Interviewer: The target is a thioredoxin family protein from an unclassified Limnobacter: MHYELPDWFKQTFLEIPADIQDAQTRGKKLLIFFHLDDCPYCAYLLQENFAQGANREKIESKFDVIAINVRGDLPVNWIDGTVYSEKQLARKLGVFATPAVLVMGPKPEVSKKIMGYKKPAVFMELLGF

The starting nanobody, numbered sequentially, is: EVQLVESGGGLVQPGGSLRLSCAASGSISGINLMAWYRQAPGKGRELVAGILGADRLLYADSVKGRFTISRDNAKNTLYLQMNSLRPEDTAVYYCAFQPRDRRTGRSTRYWGQGTLVTVSS

The two are predicted to dock like this:
């Protein structure tokens, strides 16, 4: 199943500490969406919560969202100062299945980790809505 | 495919200025991220300055106020104006171009061969 990431997802150099700081300047937190090509549950999660509607408006009001492909090769400068490929970072963080969502805190740190598909009500509750 | 060629590096005294150029050719439609990185001996490659989309700029803290990134879309060229150079700016400077790929996020980042900047006292 092919899908497109929503247009409003933040484009990024994957400099994660800078992305966290940038979100903070606007009173937001950084949300990292881990996904994979041909991932039906990634498509469901995106369509149900991120693409349109009230859930999108709530998420966009509190989060900058960036995407990491768990098999991708882009360099990611992580919060420990080490550059990983996207796939190496996913492995380091224990993201062995998609979708997954990480919410980043201001120290910086991983403040929440949501593994696997959740129905919209549960997903939004886990994000604090 | 995108080919990137950097130029403008050289030897300069502390306090001096250099202007780096990165000429891009090939299939450049869809390029959305453009950046300069640098790599000093024994260190990893670090972001120096970047342009995201139409008008979002990012500078490393170590170069803010001294370096200016700019582009000339007609010439498909990215520039880095480096003022008030310091010995710690000594590095190989690389330009990077990346297309937007909304389908998978598996975009290829294209890199130039690098141009050496040496700031010696």
């Amino acid at each position: 199943m092919h899908y497109e990431l929503p247009d409003w997802f933040k484009q990024t150099f994957l400099e994660i500490p800078a992305d966290i700081q940038d979100a903070q300047t606007r009173g937001k937190k950084l949300l990292i969406f881990f996904h994979l090509d041909d991932c039906p549950y990634c498509a469901y999660l995106l369509q149900e919560n991120f693409a349109q509607g009230a859930n999108r408006e709530k998420i966009e009001s509190k989060f900058d969202v960036i995407a990491i492909n768990v098999r991708g090769d882009l360099p990611v400068n992580w919060i420990d100062g080490t550059v990983y490929s996207e796939k190496q970072l996913a492995r380091k963080l224990g993201v062995f299945a998609t979708p997954a969502v990480l919410v980043m805190g201001p120290k910086p740190e991983v403040s929440k980790k949501i593994m696997g598909y959740k129905k919209p009500a549960v997903f939004m509750e886990l994000l604090g809505f | 495919e995108v080919q990137l060629v950097e130029s403008g590096g050289g030897l300069v005294q502390p306090g001096g200025s250099l202007r780096l150029s990165c000429a891009a050719s090939g299939s450049i439609s869809g390029i959305n991220l453009m950046a300069w990185y640098r790599q000093a001996p024994g260190k990893g490659r670090e972001l120096v300055a970047g342009i995201l989309g139409a008008d979002r700029l990012l500078y490393a803290d170590s170069v803010k106020g001294r370096f200016t990134i700019s582009r000339d879309n007609a010439k498909n060229t990215l520039y880095l104006q480096m003022n008030s150079l310091r010995p710690e700016d000594t590095a190989v400077y690389y330009c990077a171009f990346q297309p937007r790929d909304r389908r998978t996020g598996r975009s290829t980042r294209y890199w130039g061969q690098g141009t050496l900047v040496t700031v010696s006292s």

Designer: All structures and outcomes here are computed predictions, unsupported by any measurement.

Interviewer: The binder first gets serine in place of Gly53 and alanine in place of Ser107. What happens?

Designer: Gly53 has no stable contact, and Ser107 grazes target Leu74. The predicted effect is neutral, so the parent sequence stays. Ala107 rests against Leu74, while Ser53 finds no lasting partner.

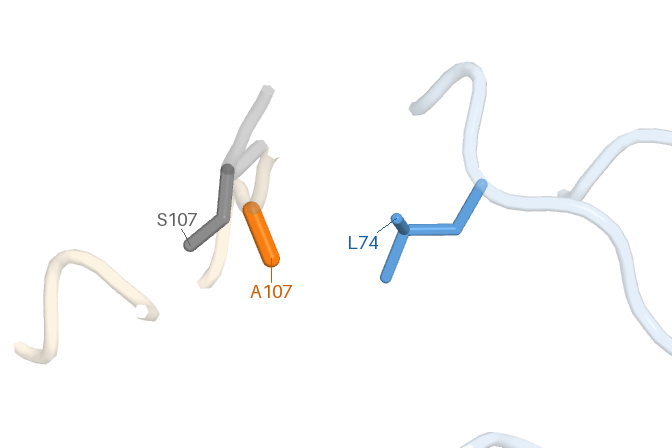
Alanine in place of Ser107 beside target Leu74, with the old side chain gray, the new orange and the target blue. Here and below, any dashes link polar atoms that lie close in one sampled model; the text counts only contacts that most of the models share.

Interviewer: What about tyrosine in place of Leu52 and tryptophan in place of Ser107?

Designer: Leu52, in CDR2, lies against target Gln11 and Phe13. The modelled interface deteriorates. Trp107 reaches target Gln11 and Leu74, but Tyr52 meets Thr12 instead of Phe13, suggesting the added bulk fits poorly.

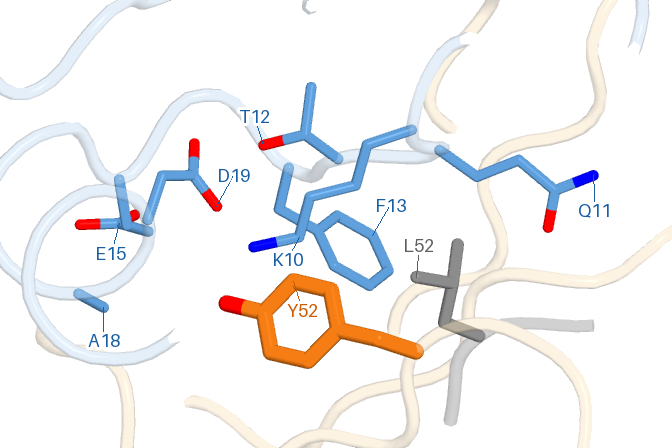
Tyrosine in place of Leu52, near target Gln11, Thr12 and Phe13.

Interviewer: And aspartate in place of Met34, with valine in place of Arg109?

Designer: Met34 skims target Phe13, and Arg109 leans on target Pro75. The pair is expected to hurt. Val109 meets target Leu74 instead; shorter reach or the new charge at 34 could be responsible.

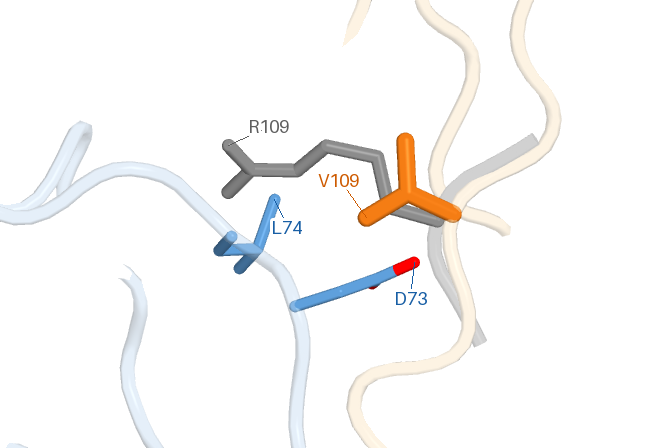
Valine in place of Arg109 near target Asp73 and Leu74, with the old binder overlaid on the new pose.

Interviewer: How do lysine in place of Arg103 and phenylalanine in place of Arg109 fare?

Designer: Arg103 brushes target His2 and Tyr3, while Arg109 contacts Pro75. The predicted effect is strongly negative. No reliable pose emerges, so contacts cannot explain why.

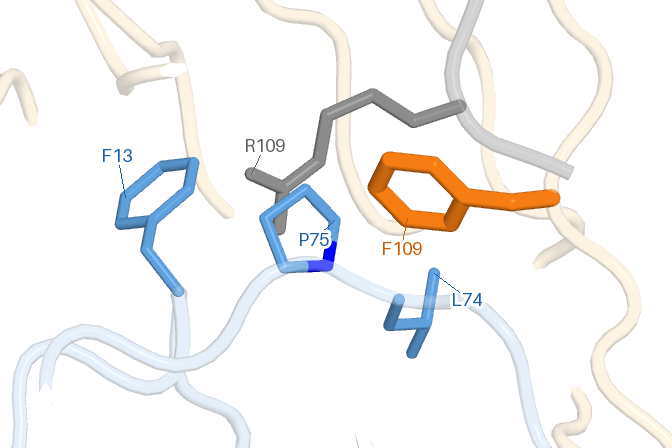
Phenylalanine in place of Arg109, with target Phe13, Leu74 and Pro75.

Interviewer: What of glutamine in place of Arg102, with alanine in place of Ser107?

Designer: Arg102 forms salt bridges with target Glu4 and Asp7 and a backbone hydrogen bond with Leu5. Predicted binding is about unchanged. Gln102 loses these links, while Ala107 meets target Leu74. Perhaps the bridges contribute little, or new packing compensates.

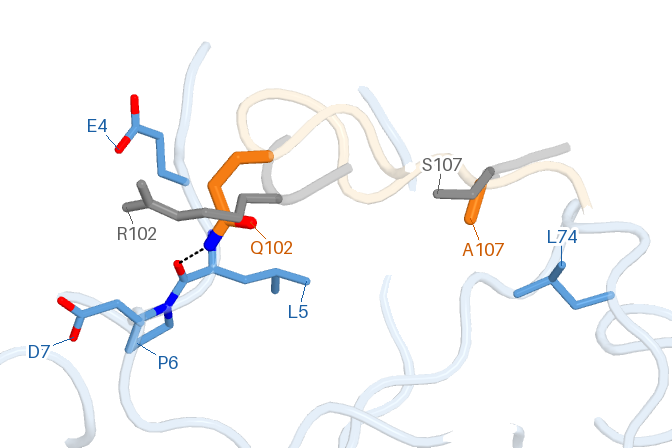
Glutamine in place of Arg102 and alanine in place of Ser107, with target Glu4, Asp7 and Leu74.

Interviewer: And glutamine in place of Leu58, with asparagine in place of Gly105?

Designer: Leu58 only grazes target Phe13, as Gly105 does Asn69. The modelled interface improves, and both substitutions enter the parent sequence. Asn105 hydrogen-bonds to the backbone of target Tyr3 and Leu5, nestles against Tyr3 and His35, and bonds to Asn69 through its own backbone. Its amide plausibly anchors CDR3, though the lightly engaged Gln58 may also contribute.

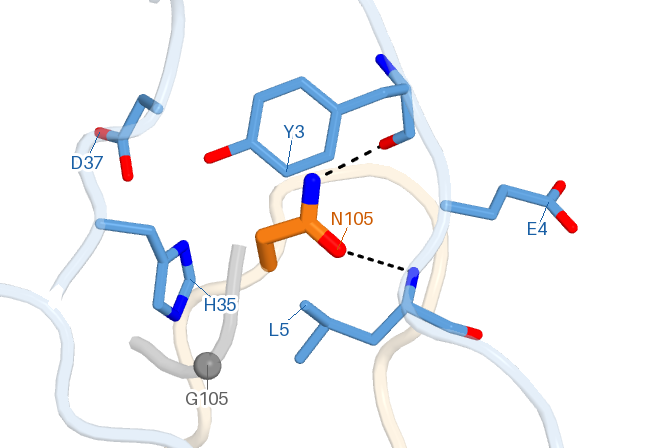
Asparagine in place of Gly105, near target Tyr3, Leu5 and His35.

Interviewer: What follows from lysine in place of Ala35 and phenylalanine in place of Ile51?

Designer: Ala35 sits against target Phe13, which Ile51 hardly reaches. This round is predicted to diminish binding. Lys35 gains a salt bridge to target Glu15, but binder Leu47 loses Glu15 and binder Leu52 loses Phe13. Larger side chains may crowd this patch.

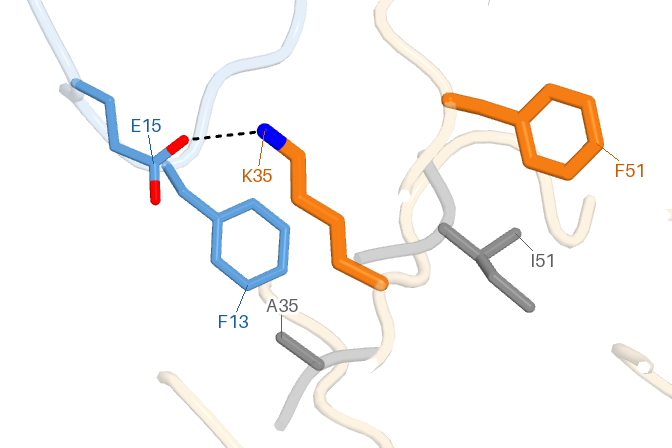
Lysine in place of Ala35 and phenylalanine in place of Ile51, with target Phe13 and Glu15.

Interviewer: How about methionine in place of Leu33 and glycine in place of Pro99?

Designer: Leu33, in CDR1, touches target Phe13; Pro99 has no steady partner. The predicted effect is positive, and both are kept. Met33 spans target Thr12 and Phe13, while Gly99 stays unengaged. A flexible side chain, a freer loop or both may ease the fit.

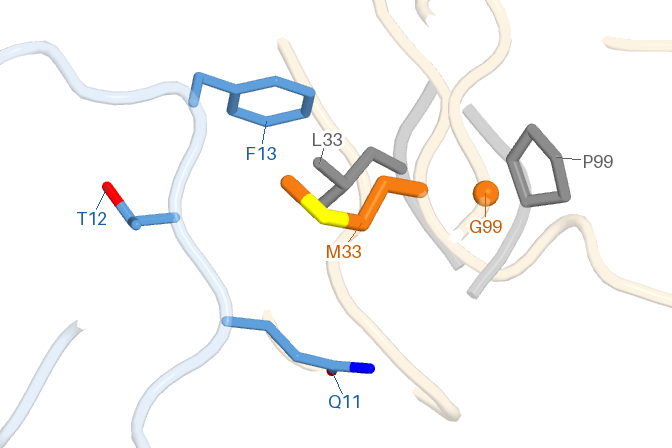
Methionine in place of Leu33 and glycine in place of Pro99, with target Gln11, Thr12 and Phe13.

Interviewer: And leucine in place of Met33, with histidine in place of Leu52?

Designer: Both old residues contact target Thr12 and Phe13, and Leu52 also meets Gln11. The change is expected to hurt. His52 bonds to the Gln11 backbone but leaves Thr12, while binder Arg56 loses its bond to that backbone and nears the like charge of target Arg26. That may be a poor exchange.

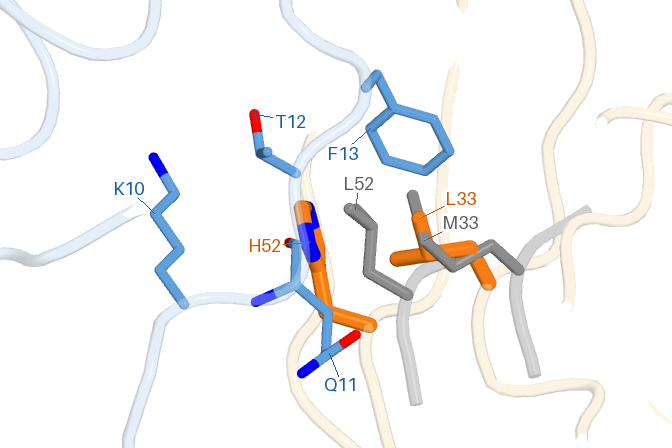
Histidine in place of Leu52 and leucine in place of Met33, with target Gln11, Thr12 and Phe13.

Interviewer: What about phenylalanine in place of Met33 and alanine in place of Gly50?

Designer: Met33 covers target Thr12 and Phe13, and Gly50 just reaches Phe13. The modelled interface deteriorates sharply, with no dependable pose. Crowding around Phe13 is possible, but there are no contacts to confirm it.

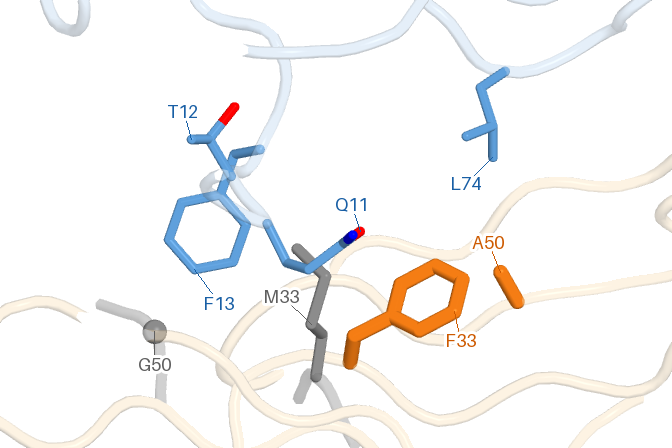
Phenylalanine in place of Met33 and alanine in place of Gly50, with target Thr12, Phe13 and Leu74.

Interviewer: How do tyrosine in place of Leu52 and glycine in place of Asn105 fare?

Designer: Leu52 lines target Gln11 through Phe13, and Asn105 bonds to target Tyr3 and Asn69. The pair is predicted to diminish binding greatly. Gly105 loses those bonds, and Tyr52 loses target Thr12. This fits an anchoring role for Asn105, although tyrosine may share the blame.

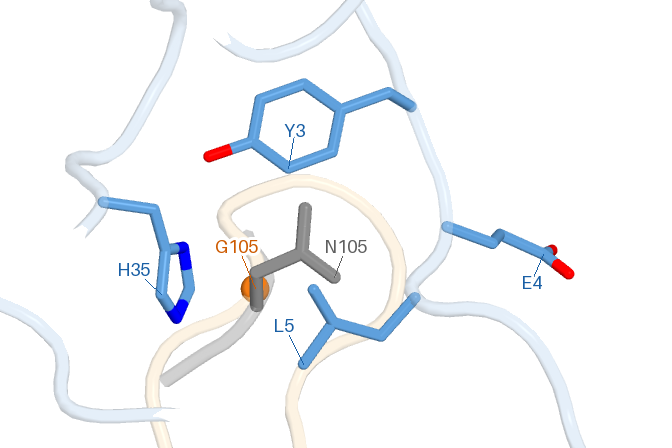
Glycine in place of Asn105, near target Tyr3, Leu5 and His35.

Interviewer: And glutamine in place of Arg103, with asparagine in place of Thr104?

Designer: The Arg103 backbone bonds to target His2, and Thr104 skims target His2, Asp37 and Asn69. The predicted effect is negative. Local contacts change little, but binder Met33 loses target Thr12 and binder Ala35 loses Phe13, suggesting an indirect effect through the loop.

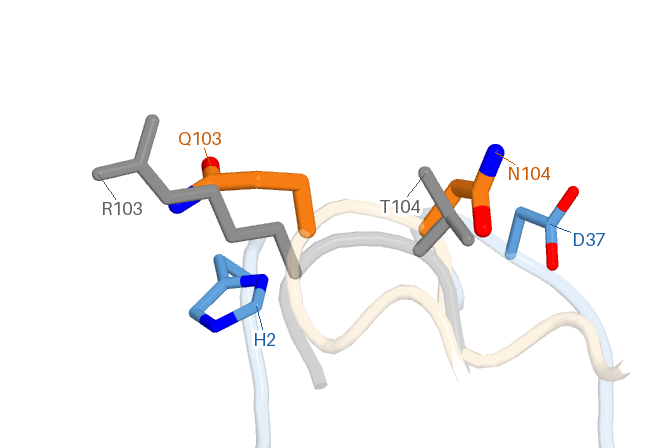
Asparagine in place of Thr104 and glutamine in place of Arg103, with target His2 and Asp37.

Interviewer: What of asparagine in place of Met34 and arginine in place of Thr104?

Designer: Both old residues make only glancing contacts, Met34 with target Phe13 and Thr104 around target Asp37. The pair is predicted to boost binding and joins the parent sequence. The new residues remain peripheral, but binder Asn32 bonds to target Gln11, and binder Gln98 bonds to the Thr12 backbone and meets Phe13. The benefit may come from repositioned loops.

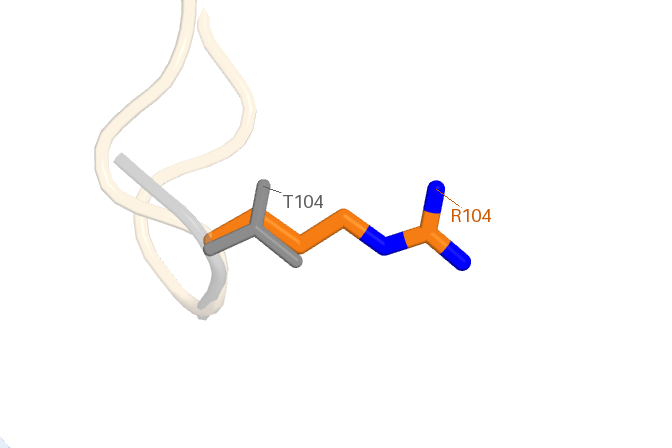
Arginine in place of Thr104, with no target residue close enough to draw.

Interviewer: How about threonine in place of Ala35 and valine in place of Ile51?

Designer: Ala35 presses on target Phe13, which Ile51 brushes. These substitutions are expected to hurt badly. Both contacts persist, yet binder Met33, Leu52 and Arg56 lose packing with target Gln11, Thr12 and Lys10, respectively. A branched residue at 35 might nudge that segment, though its effect is not isolated.

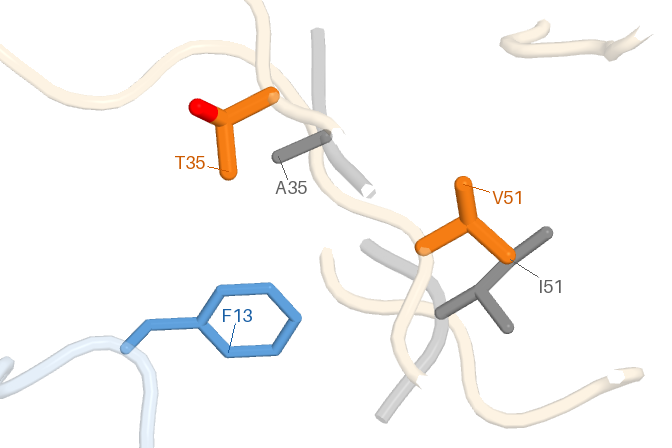
Threonine in place of Ala35 and valine in place of Ile51, with target Phe13.

Interviewer: And proline in place of Leu52, with leucine in place of Arg109?

Designer: Leu52 contacts target Thr12 and Phe13; Arg109 bonds to the Phe13 backbone and lies along Phe13 and Pro75. The predicted effect is strongly negative. Pro52 keeps only Phe13. Leu109 meets target Leu74 and Pro75, but its side chain cannot hydrogen-bond, and binder Asn32 and Gln98 lose their bonds too. The weakened polar network probably matters.

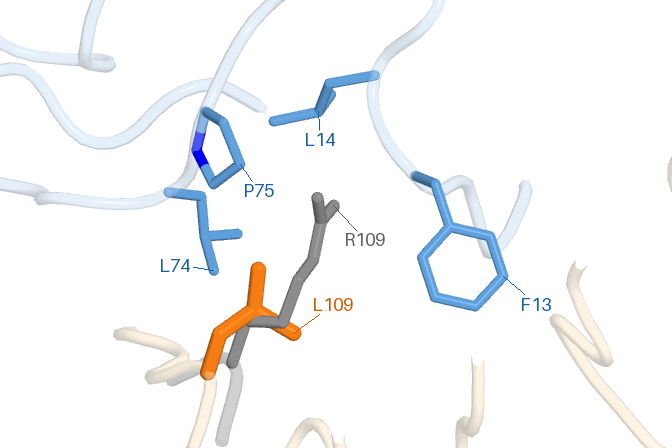
Leucine in place of Arg109, near target Phe13, Leu74 and Pro75.

Interviewer: What about phenylalanine in place of Leu52 and methionine in place of Thr108?

Designer: Leu52 rests on target Thr12 and Phe13, and Thr108 grazes target Leu74. The modelled interface deteriorates greatly. Phe52 adds target Gln11 and Met108 settles on Leu74, but the pose shifts, and binder Asn32 loses its Gln11 bond. The extra bulk seems to displace existing contacts.

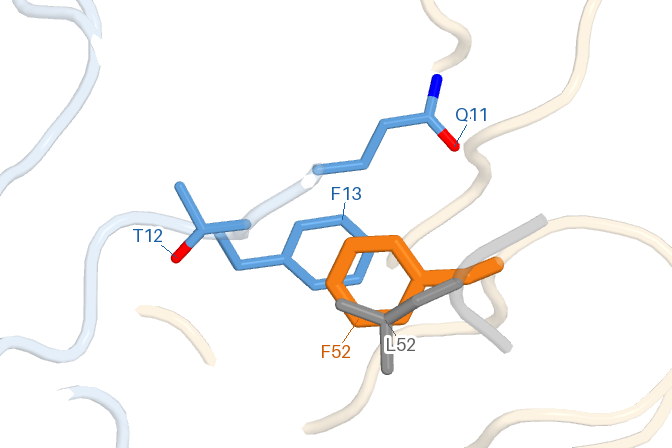
Phenylalanine in place of Leu52, near target Gln11, Thr12 and Phe13.

Interviewer: Which design comes out best?

Designer: The one carrying Met33, Asn34, Gln58, Gly99, Arg104 and Asn105, whose confidently modelled interface is far better than the starting one: EVQLVESGGGLVQPGGSLRLSCAASGSISGINMNAWYRQAPGKGRELVAGILGADRLQYADSVKGRFTISRDNAKNTLYLQMNSLRPEDTAVYYCAFQGRDRRRNRSTRYWGQGTLVTVSS

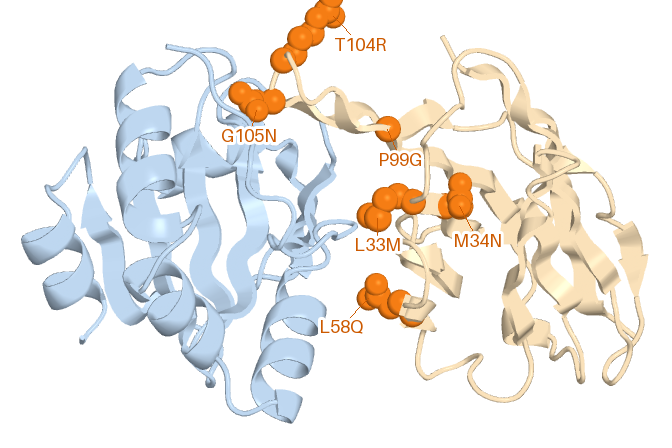
The whole final complex, target pale blue and binder pale orange, with side chains that differ from the start as orange spheres.

Interviewer: What does this target want from a binder?

Designer: The predictions favor a snug nonpolar cradle for target Phe13: flexible Met33, small Ala35, and aliphatic Leu47 and Leu52 on the binder. Around it, binder Asn32, Arg56, Gln98 and Arg109 supply hydrogen bonds to target Gln11 through Phe13, mostly to the backbone. In CDR3, the favored design has an amide at 105 for the backbone of target Tyr3 and Asp37, and Arg106 opposite the Asp37 charge. Binder Arg102 appears more negotiable.

The predictions argue against enlarging binder position 35, putting rings at 52, making 109 hydrophobic or returning 105 to glycine. Since substitutions come in pairs, each preference is an inference. Above all, they discourage gaining a contact at the expense of the fit around target Phe13.